The target is the DRBM domain-containing protein from Acidobacteriota, and the binder is a nanobody; residues in both are numbered sequentially along the chains shown.

Target sequence: MKPVDYSLERRELAGWPVTIETYKLDEVYHCTIANVDPGARIARADGATREEAEQQAIAKATRYLQQTRRFSTR

Starting nanobody, the first parent sequence: QVQLQESGGGLVQAGGSLRLSCAASGSTDSIRRRGWYRQAPGKEREFVAAIYWNGSTYYADSVKGRFTISRDNAKNTVYLQMNSLKPEDTAVYYCAVSLFDGPDWAYWGQGTQVTVSS

This is the structural model for those sequences.
Amino acid sequence: MKPVDYSLERRELAGWPVTIETYKLDEVYHCTIANVDPGARIARADGATREEAEQQAIAKATRYLQQTRRFSTR
Amino acid sequence: QVQLQESGGGLVQAGGSLRLSCAASGSTDSIRRRGWYRQAPGKEREFVAAIYWNGSTYYADSVKGRFTISRDNAKNTVYLQMNSLKPEDTAVYYCAVSLFDGPDWAYWGQGTQVTVSS
């Protein structure tokens, strides 16, 4: 199966560099947010629209990153 | 279901190069991203490089500028070109894939040994 509306964006959330990966499968948007390095998943959310999936995933990731002691690898 | 087969490992002197390959078979249309991890004896498995469905690439800081991940979609194969190898790159290298509809890093190869002598 292949996605539609695929996007991958680098952004900073709560001081942490992350990737935001969003795509549609069937009628559902999926958004995964991960650390840029080492690429570990921070949050995932689904929604009927891109905006729903992204907003929910960003809210989850931001809450998690604000509570978590910062670790970074070069 | 996806099956992964690594090849290209071996013994090389410091400063040398190796190219690893990972051929995928099975339900390869479900693959969202492909990556390489490595594990040295007594250490945790660590991320090396990944290539996403749209071709974007990411690298661990320790290998940036020396390693290049690439793919050949027609052959369902991902490559890791390793240049300027150092003894600390010695490890078993694993390829892995993440699916669009499934957990991250759902399938792994058996690993290929890379040994860099000084």

Every structure and every effect on binding described here is computed; none has been measured.

The first candidate carries three mutations in CDR2: asparagine 54 to phenylalanine, tyrosine 58 to arginine and tyrosine 59 to phenylalanine. In the parent sequence, Asn54 rests against the target's Tyr6, Tyr58 covers the target's Leu8, Arg10, Thr19 and Val36, and Tyr59 only grazes its Asp37. Predicted affinity decreases sharply, so the parent sequence stays. The model gives no reliable placement for the new side chains. A likely contributor is Arg58, which brings a positive charge towards the target's Arg10.

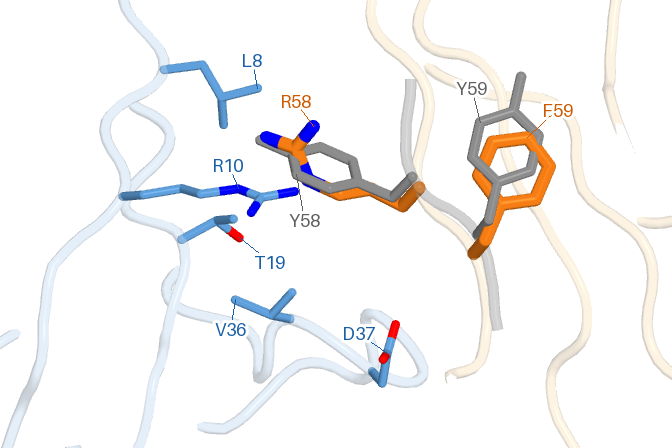
Tyrosine 58 to arginine and tyrosine 59 to phenylalanine, with the old side chains in gray, the new ones in orange and the target's Leu8, Arg10, Thr19, Val36 and Asp37 in blue. Here and below, any dashes link polar atoms that lie close in one sampled model; a bond that most other predictions lack is treated as absent in the text.

The next candidate changes tyrosine 52 to asparagine and threonine 57 to valine, also in CDR2. Tyr52 lies against the target's Leu8 and Glu21, while Thr57 has no lasting contact with the target. The pair is predicted to weaken binding, and the parent sequence is kept. The new contacts cannot be read with confidence, but asparagine is smaller than tyrosine and has no ring, so it probably covers Leu8 less well.

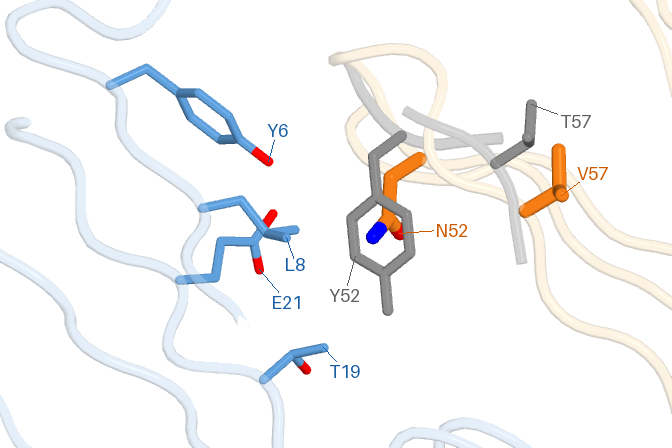
Tyrosine 52 to asparagine and threonine 57 to valine, near the target's Tyr6, Leu8, Thr19 and Glu21.

Another candidate combines aspartate 29 to serine in CDR1 with tryptophan 53 to isoleucine and serine 56 to aspartate in CDR2. Asp29 lightly touches the target's Met1 and Lys2, Trp53 sits on its Pro3 and Tyr6, and Ser56 brushes its Leu8. This candidate comes out behind the parent sequence in the prediction and is dropped. Its interface is not modelled reliably. The loss of an aromatic ring beside Pro3 and Tyr6 may be part of the reason.

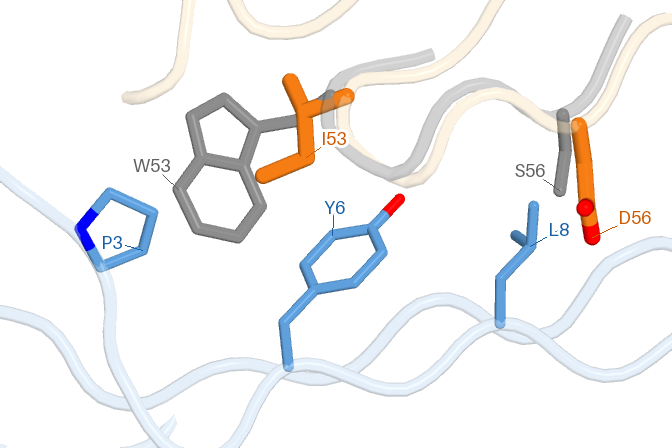
Tryptophan 53 to isoleucine and serine 56 to aspartate, near the target's Pro3, Tyr6 and Leu8.

Serine 56 to asparagine and threonine 57 to leucine come next, together with phenylalanine 100 to tyrosine in CDR3. Ser56 makes slight contact with the target's Leu8 and Thr57 makes none that lasts. Phe100 sits among the target's Pro3, Tyr6 and Tyr23, and its backbone hydrogen-bonds to Tyr23. The combination is predicted to be strongly deleterious, leaving the parent sequence unchanged. With no dependable pose, the cause stays open; one possibility is that the added hydroxyl of Tyr100 is poorly accommodated where a purely nonpolar ring sat.

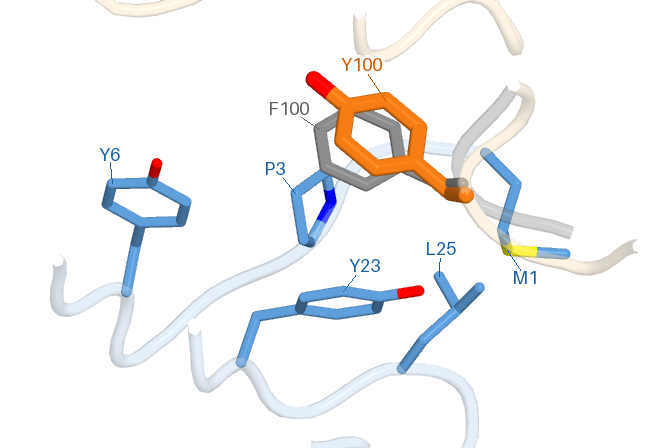
Phenylalanine 100 to tyrosine, near the target's Met1, Pro3, Tyr6, Tyr23 and Leu25.

Tyrosine 58 to phenylalanine is now paired with aspartate 101 to serine in CDR3. Tyr58 covers the target's Leu8, Arg10, Thr19 and Val36; Asp101 makes marginal contact with its Met1 and Leu25. Predicted affinity increases, and this candidate becomes the new parent sequence. Phe58 keeps all four of the old contacts, whereas Ser101 has no steady one. The ring at position 58 therefore seems to matter more than its hydroxyl, though the two mutations cannot be credited separately.

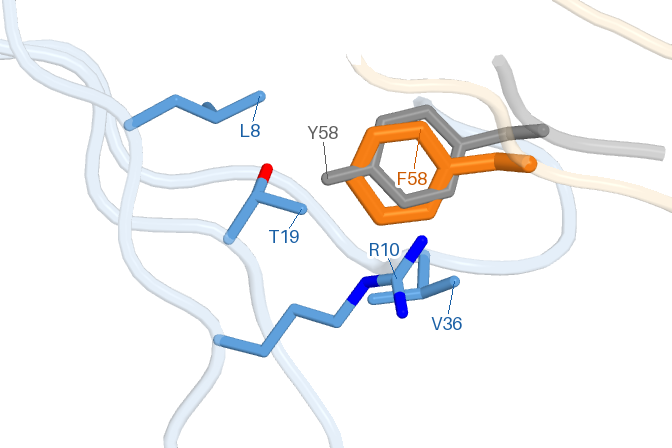
Tyrosine 58 to phenylalanine, near the target's Leu8, Arg10, Thr19 and Val36.

Against this new parent, a candidate changes tyrosine 52 to glycine, phenylalanine 58 to leucine and phenylalanine 100 to isoleucine. Tyr52 contacts the target's Leu8 and Glu21, Phe58 holds the four contacts just described, and Phe100 now touches the target's Pro3 and Tyr23 while keeping its backbone hydrogen bond to Tyr23. Predicted affinity is much lower, and the mutations are not carried forward. No trustworthy pose emerges. Three aromatic rings are lost at once, which plausibly strips away much of the nonpolar contact.

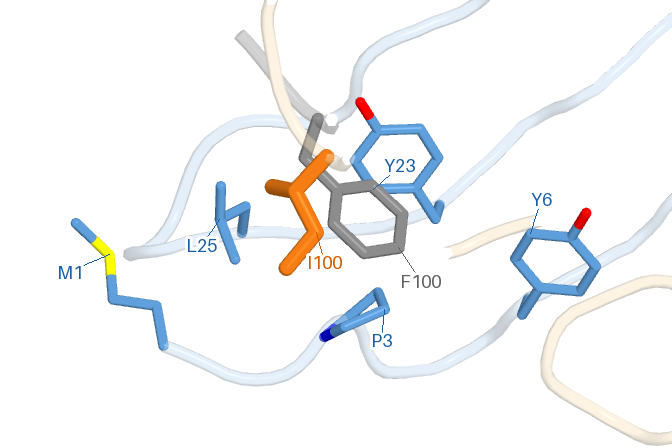
Phenylalanine 100 to isoleucine, near the target's Met1, Pro3, Tyr6, Tyr23 and Leu25.

The following candidate has arginine 33 to phenylalanine in CDR1, tryptophan 53 to tyrosine and serine 56 to glutamate. The side chain of Arg33 hydrogen-bonds to the backbone of the target's Gly39, Trp53 sits on its Pro3 and Tyr6, and Ser56 just reaches its Leu8. The set is predicted to strengthen binding and becomes the parent sequence. Phe33 now lies against the target's Pro38, and Tyr53 retains both contacts of Trp53. Glu56 rests on Leu8 and forms a salt bridge with Arg10, a natural match of charge that may help. Nearby, the binder's Tyr37 hydrogen-bonds to the target's Asp37 instead of the Pro38 backbone, Phe47 gains Val36 as Phe58 loses it, and Ala50 reaches Pro38. Which mutation matters most is unresolved.

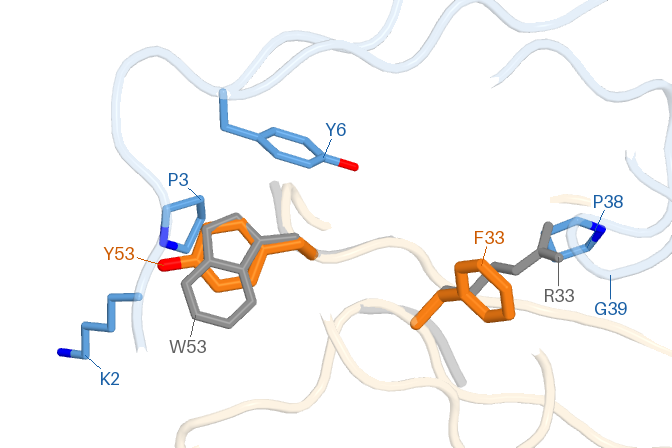
Tryptophan 53 to tyrosine and arginine 33 to phenylalanine, near the target's Lys2, Pro3, Tyr6, Pro38 and Gly39.

From there, phenylalanine 33 to glutamine, tyrosine 52 to glutamine and tyrosine 59 to asparagine are tried together. Phe33 contacts the target's Pro38; Tyr52 covers its Leu8, Glu21 and Pro38 and hydrogen-bonds to Thr19; Tyr59 skims Val36. The candidate falls far behind the parent sequence in the prediction and is set aside. Gln52 keeps only Leu8, and Gln33 and Asn59 have no steady contact. The binder's Tyr37, Phe47 and Ala50 also lose contacts with Asp37, Val36 and Pro38 respectively, although Phe58 regains Val36. Polar side chains probably cover this nonpolar surface poorly.

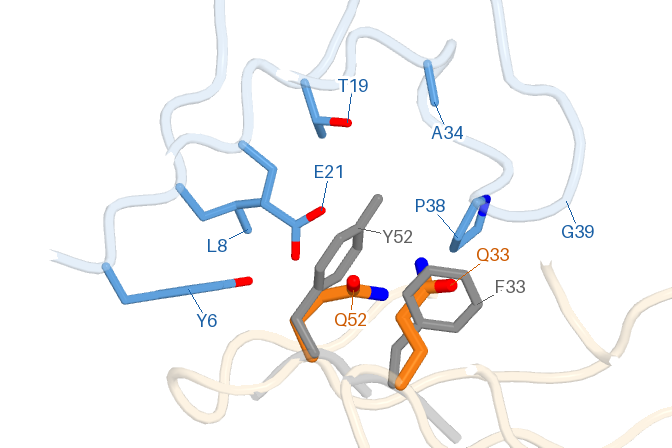
Tyrosine 52 to glutamine and phenylalanine 33 to glutamine, near the target's Tyr6, Leu8, Thr19, Glu21, Ala34, Pro38 and Gly39.

Two CDR3 positions without lasting target contact change next: glycine 102 to arginine and alanine 106 to lysine. The pair is predicted to be highly deleterious, and the parent sequence stands. Neither new side chain finds a steady contact. Elsewhere, the binder's Arg32 loses the target's Tyr23, while Tyr52 gives up Pro38 and exchanges its hydrogen bond to Thr19 for one to Glu21. Pro103 gains contact with Arg44. These shifts do not clearly explain so large a drop.

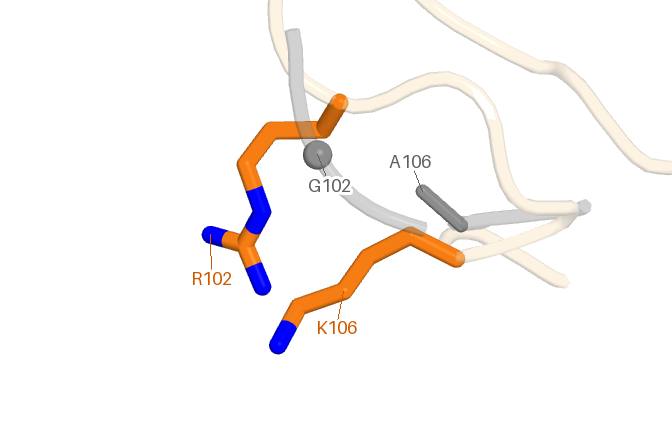
Glycine 102 to arginine and alanine 106 to lysine, with no target residue close enough to be drawn.

Tyrosine 53 to asparagine joins aspartate 104 to asparagine in CDR3. Tyr53 sits on the target's Pro3 and Tyr6, while Asp104 lies against its Gly39 and forms a salt bridge with Arg41. Predicted affinity drops steeply relative to the parent sequence, which is retained. Asn53 keeps Tyr6 but not Pro3, Asn104 has no steady contact, and the binder's Trp105 loses its hydrogen bond to Asp37. Removing the negative charge opposite Arg41 is a plausible cost.

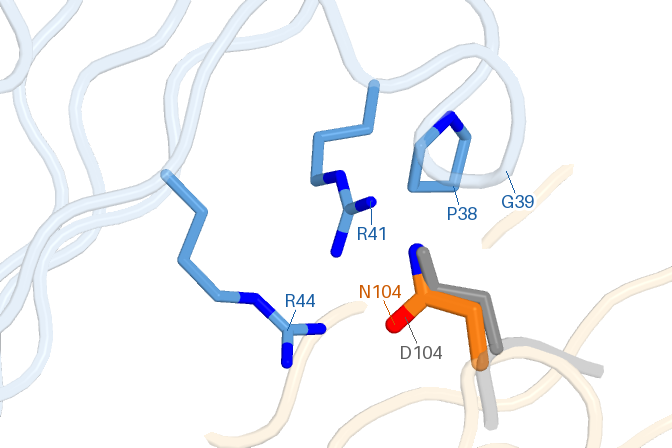
Aspartate 104 to asparagine, near the target's Pro38, Gly39, Arg41 and Arg44.

In the next candidate, arginine 34 to tyrosine in CDR1 accompanies alanine 106 to lysine; neither original residue has a steady contact with the target. The result is again a large predicted loss of affinity, and the parent sequence remains in place. Both new side chains stay clear of the target. The binder's Arg32 moves off Tyr23 and away from the like-charged Arg44, and Ala50 loses Pro38. Tyr52 gains a hydrogen bond to Glu21, and the Asp104 side chain gains one to the backbone of Arg41. The contacts leave the outcome largely unexplained.

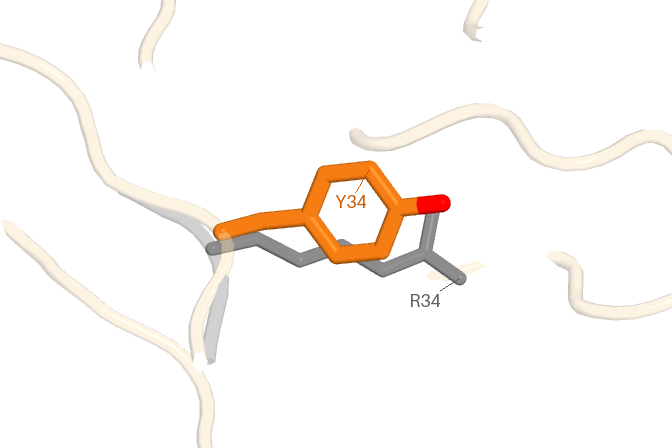
Arginine 34 to tyrosine, with no target residue close enough to be drawn.

Tyrosine 52 to glutamate now appears alongside tyrosine 59 to tryptophan. Tyr52 touches the target's Leu8, Glu21 and Pro38 and hydrogen-bonds to Thr19, and Tyr59 has marginal contact with Val36. Binding is predicted to weaken greatly, so neither mutation is kept. The pose is too uncertain to describe, but Glu52 would place a negative charge near the target's Glu21, where repulsion is likely.

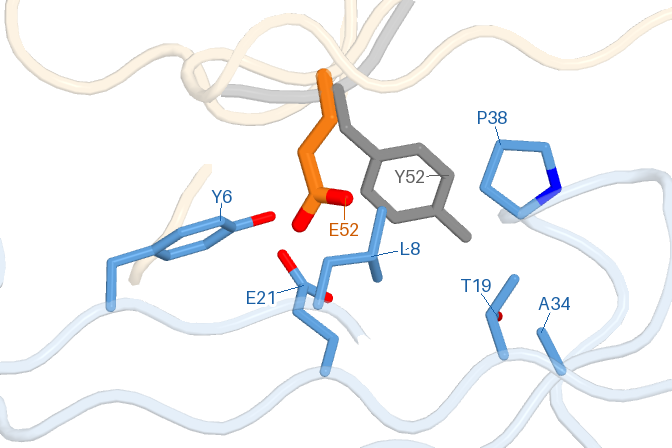
Tyrosine 52 to glutamate, laid onto the earlier design's pose, near the target's Tyr6, Leu8, Thr19, Glu21, Ala34 and Pro38.

A further candidate has tyrosine 53 to leucine and threonine 57 to tyrosine. Tyr53 contacts the target's Pro3 and Tyr6, and the backbone of residue 57 hydrogen-bonds to Arg10. In the prediction it comes out well behind the parent sequence, which is retained. Leu53 keeps Tyr6 but loses Pro3, and the backbone bond at 57 survives. The binder's Arg32 also leaves Tyr23 and the neighborhood of Arg44. Leucine's lack of an aromatic ring may explain the weaker coverage at 53.

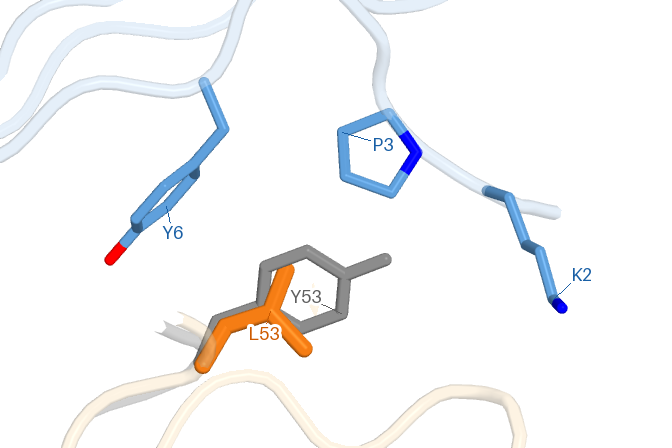
Tyrosine 53 to leucine, near the target's Lys2, Pro3 and Tyr6.

Serine 30 to threonine in CDR1 is combined with phenylalanine 100 to leucine. Ser30 only brushes the target's Met1; Phe100 contacts Pro3, Tyr6 and Tyr23, with its backbone bonded to Tyr23. Predicted affinity is lower, and the parent sequence is unchanged. The whole pose shifts. Leu100 keeps Pro3 and Tyr23 but not Tyr6, and its backbone now bonds to both Tyr23 and Arg44. Thr30 has no steady contact. The binder's Tyr52 gains contact with Thr19 and the backbone of Leu99 bonds to Arg44, but Arg32 loses Tyr23, Phe33 loses Pro38 and Tyr37 loses Asp37. The smaller, non-aromatic leucine may fill the site less well.

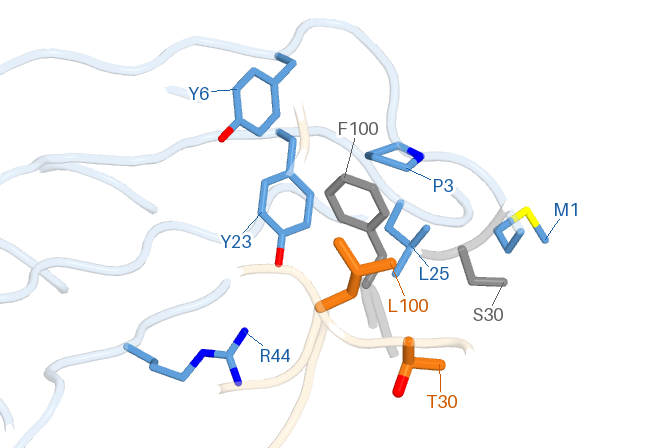
Phenylalanine 100 to leucine and serine 30 to threonine, near the target's Met1, Pro3, Tyr6, Tyr23, Leu25 and Arg44.

Two CDR1 mutations follow, aspartate 29 to arginine and arginine 32 to lysine. Asp29 lightly touches the target's Met1 and Lys2. Arg32 covers Glu21 and Tyr23 and forms a salt bridge with Glu21, despite lying close to the like-charged Arg44. The candidate is predicted to be markedly deleterious and goes no further. Lys32 keeps the salt bridge but loses Tyr23; Arg29 only grazes Met1. The binder's Tyr37 and Trp105 both lose hydrogen bonds to Asp37. Retaining the charge at 32 is evidently not enough here, although Arg29, a positive charge near Lys2, may contribute.

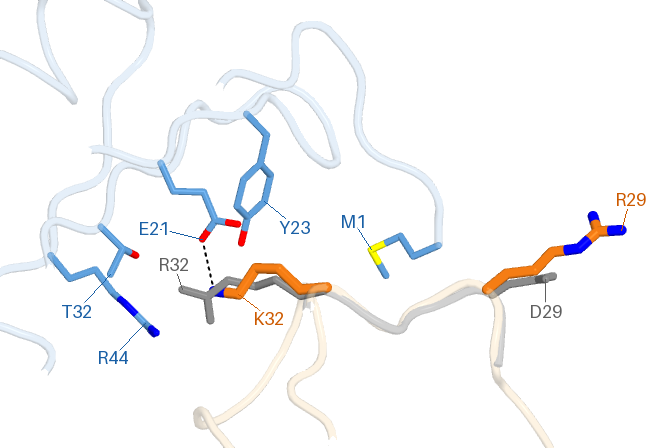
Arginine 32 to lysine and aspartate 29 to arginine, near the target's Met1, Glu21, Tyr23, Thr32 and Arg44.

Arginine 32 to asparagine is then joined by phenylalanine 58 to aspartate. Arg32 has the contacts just described, and Phe58 covers the target's Leu8, Arg10 and Thr19. Predicted affinity is far lower than for the parent sequence, which is kept. No firm interface can be modelled. The changes remove the positive charge facing Glu21 and put a charged group where a nonpolar ring met Leu8; either could be costly.

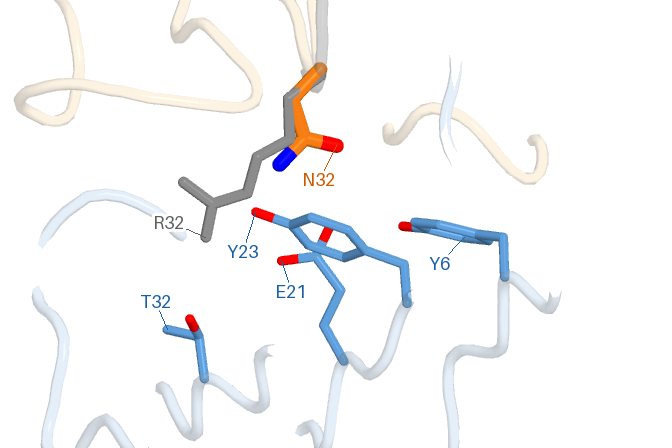
Arginine 32 to asparagine, laid onto the earlier design's pose, near the target's Tyr6, Glu21, Tyr23 and Thr32.

Another triple set is arginine 32 to glutamine, tyrosine 52 to asparagine and tyrosine 53 to phenylalanine. The original side chains respectively pair with the target's Glu21, cover Leu8, Glu21 and Pro38, and sit on Pro3 and Tyr6. The prediction is a large loss of binding, and the parent sequence persists. The new contacts are unresolved. Loss of the charge at 32 and the ring at 52 are likely contributors, so this says little about Phe53 itself.

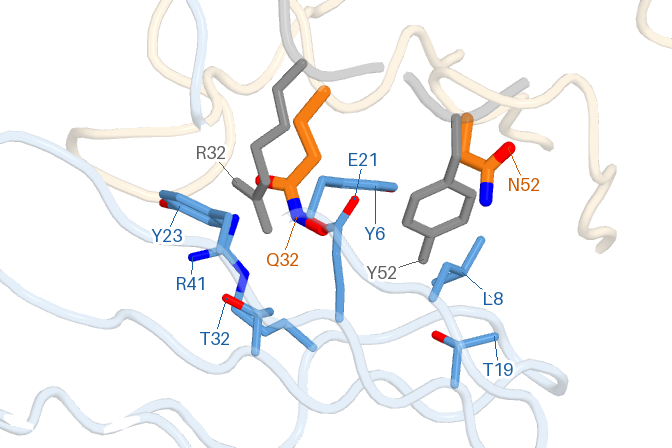
Tyrosine 52 to asparagine and arginine 32 to glutamine, near the target's Tyr6, Leu8, Thr19, Glu21, Tyr23, Thr32 and Arg41.

One more candidate introduces three tyrosines: phenylalanine 33 to tyrosine, asparagine 54 to tyrosine and phenylalanine 100 to tyrosine. Phe33 contacts the target's Pro38, Asn54 its Tyr6 and Leu8, and Phe100 its Pro3, Tyr6 and Tyr23. The trio is predicted to weaken binding severely, and the parent sequence is not replaced. Tyr33 keeps Pro38. Tyr54 stays on Tyr6, loses Leu8 and hydrogen-bonds to the backbone of Pro3. Tyr100 gains Leu25 and a hydrogen bond to Glu21 but loses Tyr6 and the backbone bond to Tyr23. The binder's Tyr53 reaches Lys2, while Arg32 leaves Tyr23 and Arg44, and Tyr52 loses its bond to Thr19. The new polar contacts apparently do not repay what is lost.

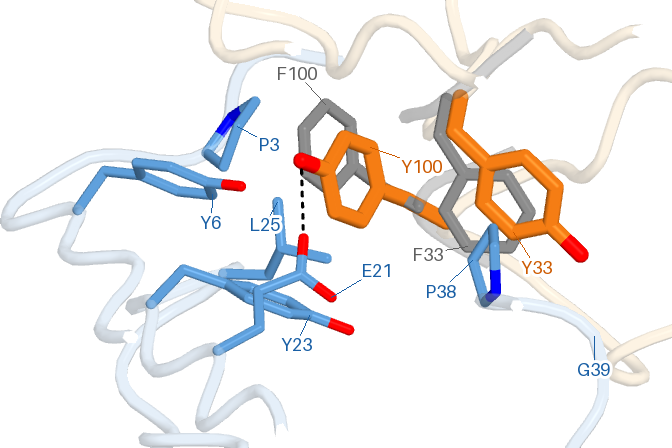
Phenylalanine 100 to tyrosine and phenylalanine 33 to tyrosine, near the target's Pro3, Tyr6, Glu21, Tyr23, Leu25, Pro38 and Gly39.

The best design overall is therefore the parent sequence that carries Phe33, Tyr53, Glu56, Phe58 and Ser101. Its predicted affinity is far higher than that of the starting nanobody, and its modelled interface is held with moderate confidence.

Final nanobody: QVQLQESGGGLVQAGGSLRLSCAASGSTDSIRFRGWYRQAPGKEREFVAAIYYNGETFYADSVKGRFTISRDNAKNTVYLQMNSLKPEDTAVYYCAVSLFSGPDWAYWGQGTQVTVSS

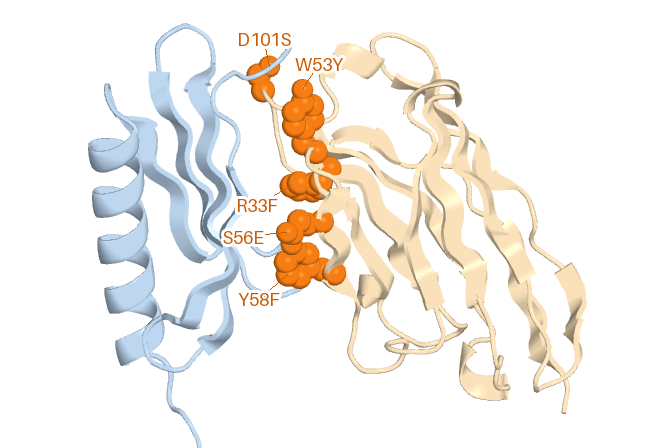
The whole final complex, with the target in pale blue, the binder in pale orange and the side chains that differ from the start as orange spheres.

What the predictions favor is a largely aromatic binder surface with a few well-placed charges. Position 58 favors phenylalanine against the target's Leu8, Arg10 and Thr19, and position 100 favors phenylalanine among Pro3, Tyr6 and Tyr23; tyrosine, isoleucine and leucine at 100 all appear in weaker candidates. Tyrosine suits position 52, where smaller, polar or acidic replacements fare badly, and position 53, beside Pro3 and Tyr6. Phe33 fits against Pro38.

Among the charges, Arg32 faces Glu21, Glu56 faces Arg10 and Asp104 faces Arg41. Even lysine at 32 accompanies a large predicted loss. The predictions advise against an acid at 52, arginine or aspartate at 58, and an aromatic residue in place of Asn54. They also advise caution with lysine at 106, although the contacts do not say why. Since every candidate combines mutations, these position-by-position preferences remain inferences, best tested one change at a time.